# Substitutions in a nanobody against TRIM9

Our target is the fibronectin type-III domain of the human E3 ubiquitin-protein ligase TRIM9. The site spans strands and neighbouring loops, mixing hydrophobic side chains, charges and exposed backbone.

Target sequence: VPATPILQLEECCTHNNSATLSWKQPPLSTVPADGYILELDDGNGGQFREVYVGKETMCTVDGLHFNSTYNARVKAFNKTGVSPYSKTLVLQTSEV

Starting nanobody: QVQLQESGGGLVQPGGSLRLSCAASGFLEDYDLMYWVRQAPEKGLEWVSTINSDGDLIYYKDSVKGRFTVSRDNAKNTLYLQMNSLKPEDAAQYYCAKESGGFFSFSGSYASRGQGTQVTVSS

The predicted pose of the binder on its target:
């Protein structure tokens, strides 16, 4: 099972209807990940949904509402299982 | 560039089963991660399942785990989704998708998908 990834917001690349998120395995991790699952809530009601599943360590999520708050979390997986979720990251889209 | 075509959708009763197929025009084994995604009316794309080239790395969205089974037959260039115990919330247009390289956005992650096949669940 991979170690829990560390999730970050790329604030320079977060706009009124999009957010760019990146993640990495911890420096001391020895168990490789085969992929990651990035989740974002809908900004209303608190339900998370998968917005990225794949091998990359960065993703721009588009189609977001302006001036809105979202919660993000990420987990890693490999053939032996899936890691716990990262610490929940709070992000805010800008106004138009 | 591989082209994808989904089939096997239809109308079923709650609790029913369908088997979706995804035919690829190229060599499916050249792509590692393949996906099933779905979209209900007026909703965004929702990831359903992922399978790797060897078929030994398989993950499901929690709400379908235990009911859906993804598989691939690289010799036939075909990806399958067996859907059992179907519920009304599973009704959607279903797409298969291949892993996209390069820069990723949510829309870009699944941009290489077919036209989809409709699954309708009604009593």
């Amino acid at each position: 099972v991979p170690a829990t990834p560390i999730l970050q917001l790329e604030e320079c690349c977060t706009h009124n209807n999009s957010a760019t998120l990146s993640w990495k395995q911890p420096p001391l991790s020895t168990v490789p990940a085969d992929g990651y699952i990035l989740e974002l809530d809908d900004g209303n009601g608190g339900q998370f949904r998968e917005v990225y599943v794949g091998k990359e360590t960065m993703c721009t999520v588009d189609g977001l509402h302006f001036n809105s708050t979202y919660n993000a979390r990420v987990k890693a997986f490999n053939k032996t299982g899936v890691s716990p979720y990262s610490k929940t990251l709070v992000l805010q889209t800008s106004e138009v | 560039q591989v082209q994808l075509q989904e089939s096997g959708g239809g109308l079923v009763q709650p609790g029913g089963s369908l088997r979706l197929s995804c035919a690829a025009s190229g060599f499916l084994e050249d792509y590692d991660l393949m996906y099933w995604v779905r979209q209900a009316p007026e909703k965004g794309l929702e990831w359903v399942s992922t399978i790797n080239s060897d078929g030994d790395l398989i993950y499901y969205k929690d709400s379908v785990k235990g009911r859906f089974t993804v598989s691939r037959d690289n010799a036939k260039n075909t990806l399958y989704l067996q859907m059992n115990s179907l519920k009304p919330e599973d009704a959607a247009q279903y797409y298969c998708a291949k892993e996209s390289g390069g820069f990723f956005s949510f829309s870009g992650s699944y941009a290489s998908r077919g036209q989809g096949t409709q699954v309708t669940v009604s009593s």

All structures and outcomes here are computed, so each verdict describes a predicted interface that no experiment has tested.

Each round is compared with the template, the best design so far. Numbering runs sequentially along each chain, and residues belong to the binder unless marked as the target's. CDR1, CDR2 and CDR3 are its binding loops.

## Round 1: L57N

What is the verdict on L57N?

Result: Strongly detrimental, by prediction. In CDR2, L57 rests against target D34, F77, N78 and K79, whereas the variant has no reliable placement. Polar asparagine probably covers the target's aromatic ring less well.

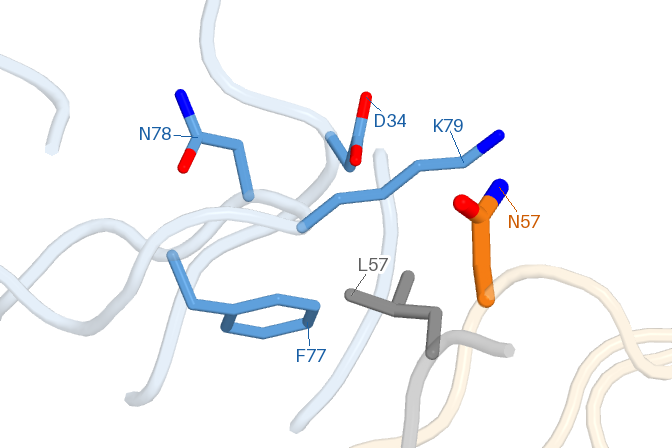
L57N beside target D34, F77, N78 and K79, with the old side chain gray, the new orange and the target blue. Each close-up shows one of several predicted models, with close polar atoms joined by dashes; the text goes by what most predictions agree on, which may be fewer bonds.

## Round 2: D32N, L33F, D56P, Y59F

Suppose I claim this variant beats the template. Do you agree?

Result: Disagree; it is predicted to bind worse. The substitutions remove the charges pairing with target K55 and K79 and alter residues touching target G54 and V82. With the new arrangement uncertain, none can be singled out.

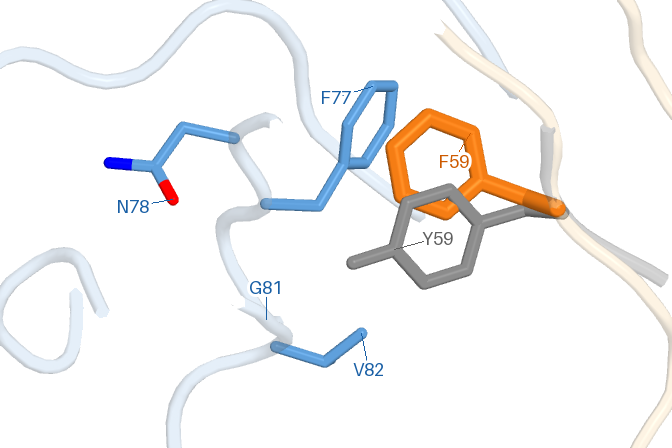
Y59F near target F77, N78 and V82.

## Round 3: D32K, D56E, F104W

A colleague thinks this variant binds more poorly. Is that so?

Result: Yes, far more poorly in the model, with no dependable structure. D32K may turn attraction to target K55 into repulsion, though lengthening D56 or enlarging F104 against target Y52 could also matter.

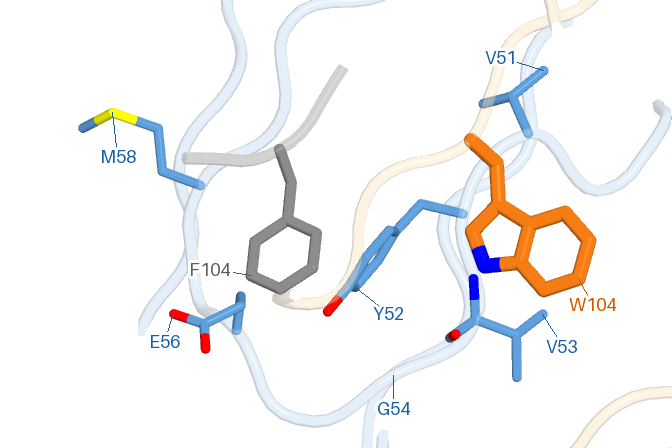
F104W laid onto the template's pose, near target V51, Y52 and M58.

## Round 4: D32E

What does D32E do to affinity?

Result: Predicted affinity holds steady. The longer acid preserves CDR1's salt bridge to target K55, and F106 gains contact with target L64 without evident benefit. We keep D32.

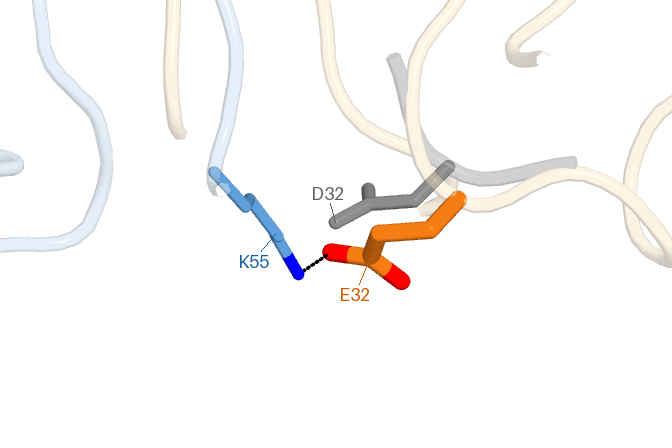
D32E beside target K55.

## Round 5: E29D, D30E, D56N, F104L

Your verdict on these substitutions?

Result: Neutral, as computed, so none is kept. CDR1 positions 29 and 30 still make no lasting contact, and leucine replaces phenylalanine against target Y52. N56 touches target K79 without the salt bridge, suggesting that charge pair is dispensable.

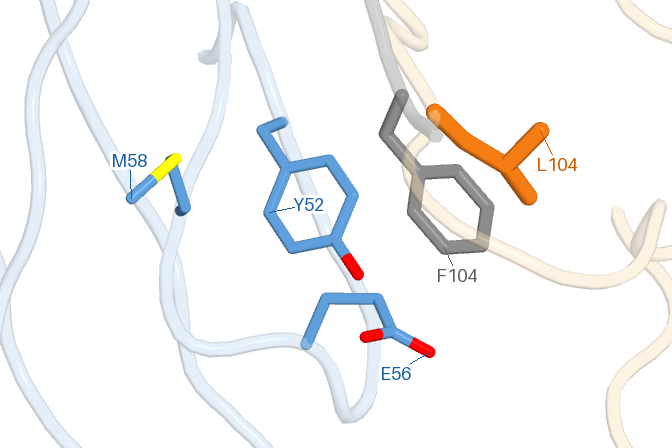
F104L near target Y52, E56 and M58.

## Round 6: D32S

D32S makes a better binder: agree or disagree?

Result: Disagree; predicted binding is about equal. Short, neutral serine loses contact with target K55, so this salt bridge apparently contributes little too. The template stands.

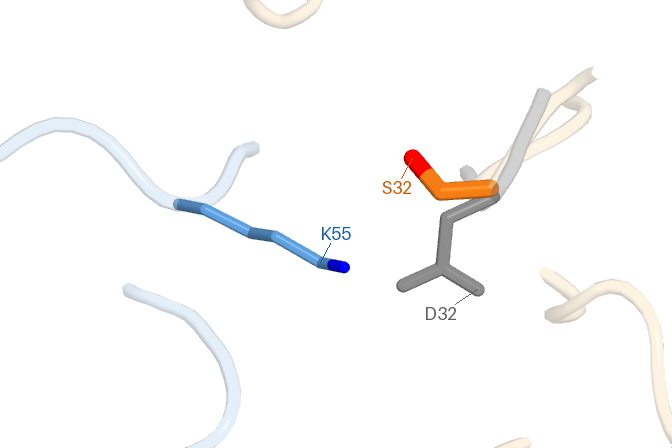
D32S beside target K55.

## Round 7: S105L

Does S105L weaken binding, as my colleague suspects?

Result: No, modelled binding strengthens. In CDR3, serine only grazes target T60 and D62, while leucine lies against target E50 and V51, plausibly burying more nonpolar surface. F106 also reaches target D62. S105L enters the template.

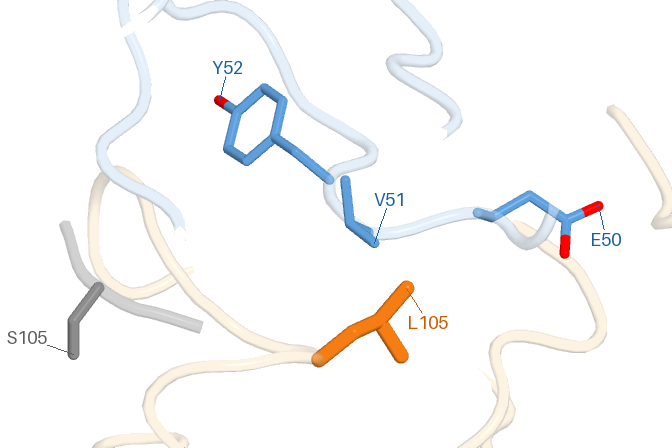
S105L near target E50, V51 and Y52, with the old binder overlaid on the new pose.

## Round 8: F103K, F104I, L105S, F106Y

How does this CDR3 set affect affinity?

Result: It lowers predicted affinity. Yet K103 gains a salt bridge to target D62, I104 hydrogen-bonds to target V51, and Y106 to target D41. Losing L105's packing and framework W47's contact with target I37 may outweigh these gains, but the contacts do not settle it.

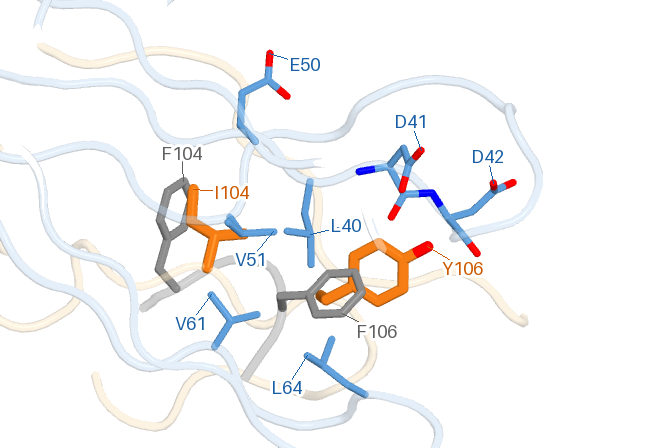
F106Y and F104I near target L40, D41 and V51, with the old binder overlaid.

## Round 9: Y35D, G102D, F106K

How would you judge this trio?

Result: Very detrimental in the prediction, which finds no convincing placement. In the template, CDR1's Y35 covers target V53 and hydrogen-bonds to its backbone, G102 brushes target Y52, and F106 meets target V51, V61 and D62. Burying charges on this largely nonpolar surface is probably costly.

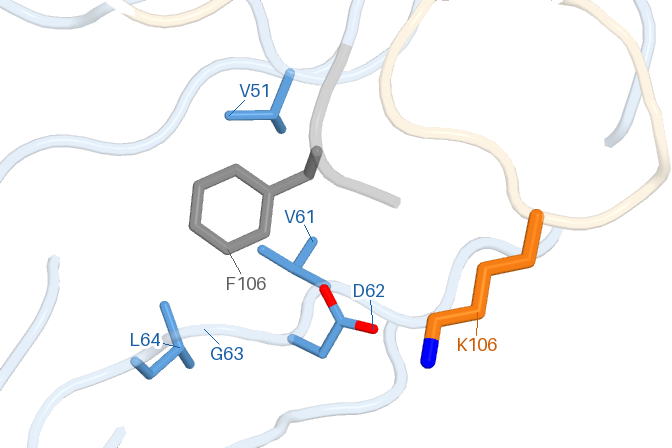
F106K laid onto the template's pose, near target V51, V61 and D62.

## Round 10: Y35R, E99P, F103S, L105V

Would you agree that these improve on the template?

Result: No; expected binding is far worse, and the geometry is unresolved. Replacing Y35 against target V53 is again a suspect. So are shortening L105 beside target V51, removing F103's ring and constraining CDR3 with proline.

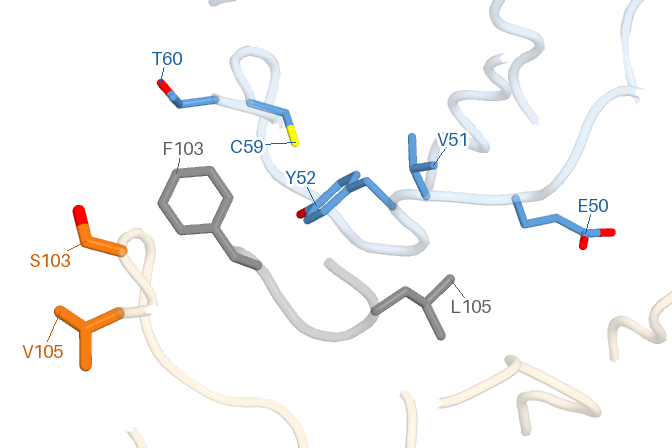
L105V and F103S laid onto the template's pose, near target E50, V51 and Y52.

## Round 11: Y59T, G102N, L105S

My colleague expects weaker binding here. Do you?

Result: Predicted binding is stronger, and this becomes the template. The binder shifts, and position 59 in CDR2 trades target I37 and V82 for F77. N102 hydrogen-bonds to target T60's backbone, and S105 to target D62. Framework D62 pairs with target K75, and F103 bonds backbone to backbone with target V51. Together, these polar links may repay the loss of leucine.

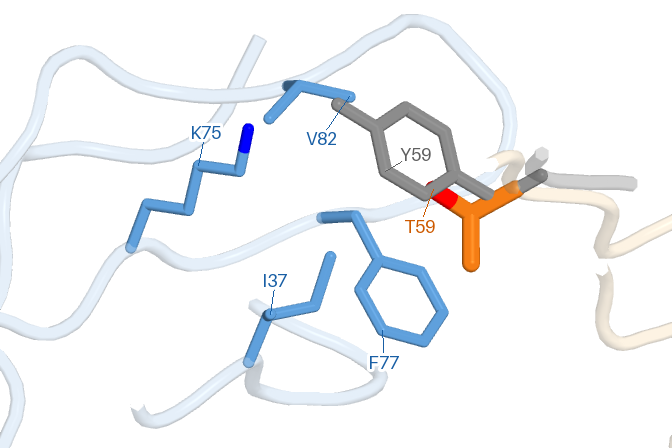
Y59T among target I37, K75, F77 and V82.

## Round 12: L33W

What happens to affinity with L33W?

Result: Nothing meaningful, by prediction. The broad ring keeps CDR1's contacts with target G54 and K55 and adds target D34 and F77, but wider contact need not help. L33 stays.

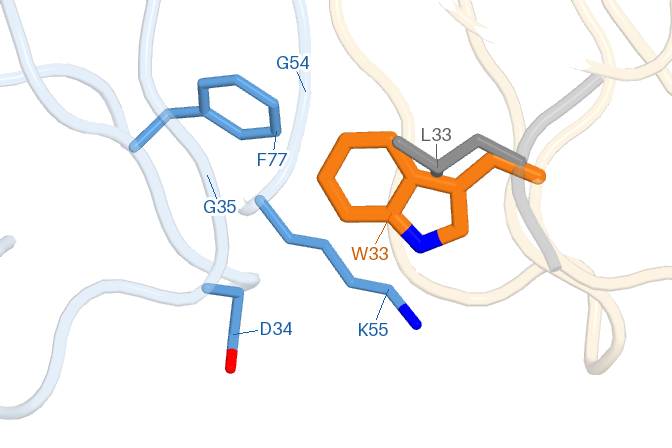
L33W beside target D34, G54, K55 and F77.

## Round 13: L57N, F103M, F104Y, S107R

What verdict does this combination earn?

Result: Severely detrimental, as modelled, with no trustworthy pose. L57N, damaging alone in round 1, may suffice. F104Y also adds a hydroxyl to a ring that sits among target L40, V51, V61 and L64 in the template.

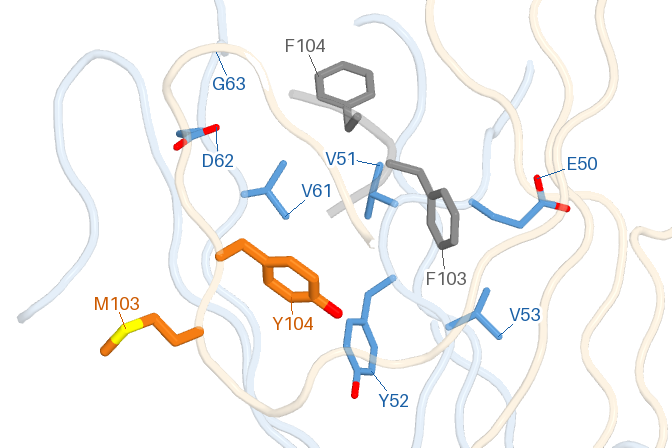
F104Y and F103M laid onto the template's pose, near target V51, Y52 and V61.

## Round 14: L33F, N102R, F103Y, F104L

I propose that this variant binds better. Agreed?

Result: No; computed binding is comparable, and the template stays. F33 adds target F77, and R102 swaps the bond to target T60 for a salt bridge with target E56. Y103 disengages, while L104 touches only target V51 and Y52. Gains and losses may cancel.

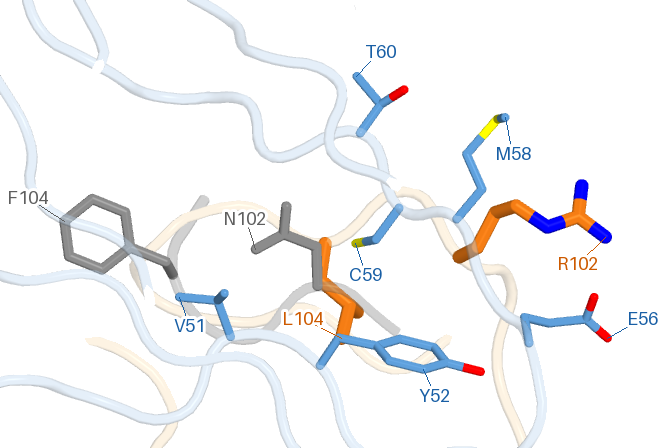
F104L and N102R near target V51, Y52 and E56, with the old binder overlaid.

## Round 15: D32E, L57D, F104Y

Is my colleague justified in expecting poorer binding?

Result: Yes, predicted binding is much poorer, with no secure placement. D32E was neutral earlier, so suspicion falls on L57D, which puts an acid near target D34, and on F104Y's hydroxyl in hydrophobic surroundings.

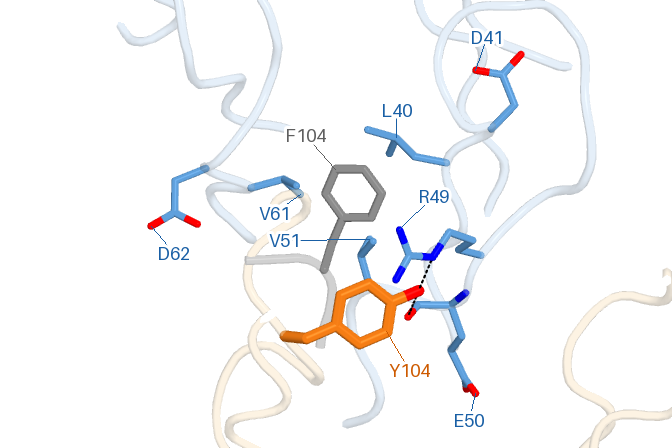
F104Y among target L40, R49, V51 and V61.

## Round 16: D56E, S100L, F103R

Where do these substitutions take affinity?

Result: Sharply down in the model, which leaves the new contacts uncertain. Arginine may suit F103's place against target V51, Y52 and V53 poorly, and leucine could crowd target V53, which S100 only skims. D56E's share is unknown.

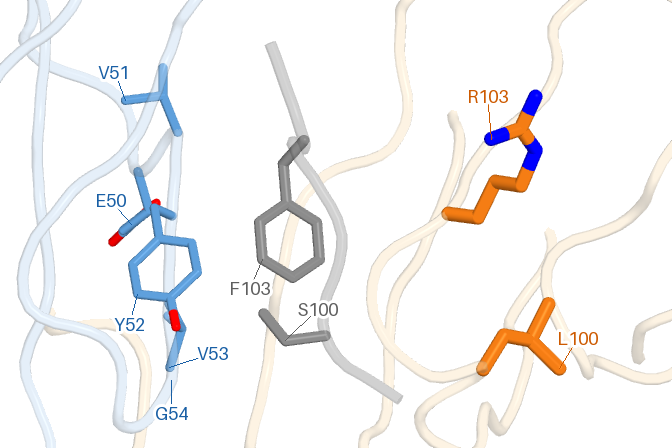
F103R and S100L laid onto the template's pose, near target V51, Y52 and V53.

## Round 17: D32Y, F104T, S107K

Beneficial, detrimental or neutral?

Result: Highly detrimental, by prediction. Y32 loses target K55, K107 makes no lasting contact, and T104 retains only target V51 and V61, probably covering the hydrophobic patch too sparsely. Y35's hydrogen bond and the framework salt bridge to target K75 also disappear.

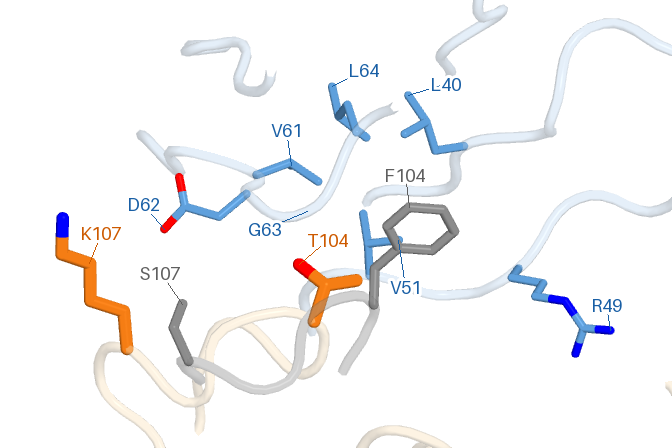
F104T and S107K near target V51, V61 and D62.

## Round 18: L33W, F104V, F106Y, A111P

This variant outdoes the template: agree or disagree?

Result: Agree; predicted binding improves, and the set is kept. The pose shifts, and V104 forms backbone hydrogen bonds with target T60 and D62. Position 106, previously unengaged, takes over F104's contacts with target L40, R49, V51 and L64, perhaps making the smaller valine affordable. W33 adds target D34 and F77, while P111 makes no steady contact. The credit cannot be divided.

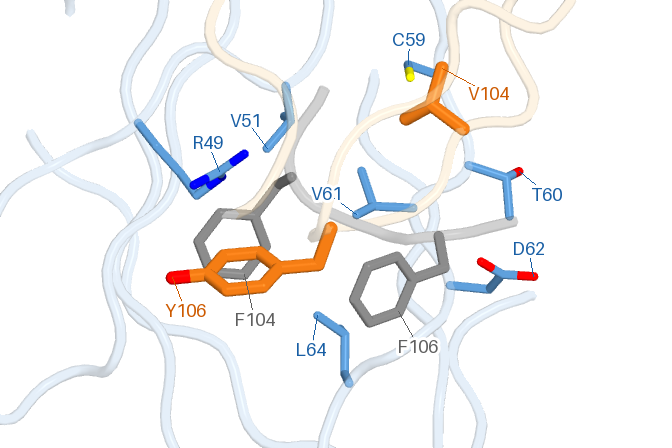
F104V and F106Y near target R49, V51, T60 and D62, with the old binder overlaid.

## What this target wants

The best design comes from round 18, carries L33W, Y59T, G102N, F104V, F106Y and A111P, and is predicted to bind far better than the start.

Final sequence: QVQLQESGGGLVQPGGSLRLSCAASGFLEDYDWMYWVRQAPEKGLEWVSTINSDGDLITYKDSVKGRFTVSRDNAKNTLYLQMNSLKPEDAAQYYCAKESGNFVSYSGSYPSRGQGTQVTVSS

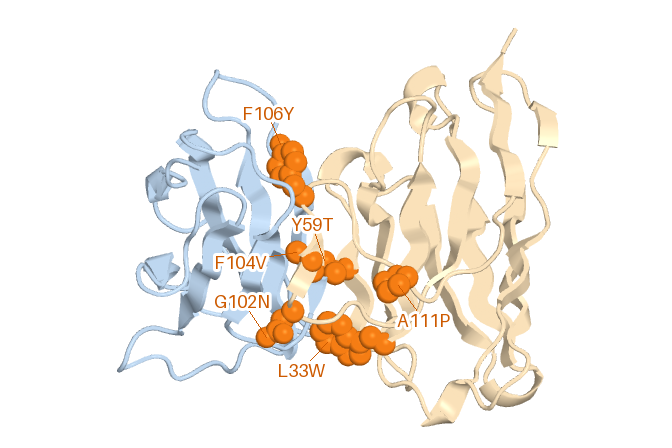
The final complex, with the target pale blue, the binder pale orange and substituted side chains as orange spheres.

The predictions favor hydrophobic leucine at 57 against target F77, the clearest requirement from a single substitution. They also appear to favor tyrosine at 35, which joins framework W47 against target V53.

In CDR3, they favor hydrogen bonds to the target's backbone around T60 and D62, supplied by N102, V104 and Y106. They also favor an aromatic ring over target L40, V51 and L64, from position 104 or 106 depending on the pose.

Salt bridges from 32 and 56 look optional, and 33 accepts several hydrophobic side chains. The predictions disfavor polar residues at 57 and, on evidence from combined substitutions only, charges at 35 or 106 and a small polar residue at 104 with nothing to replace its packing.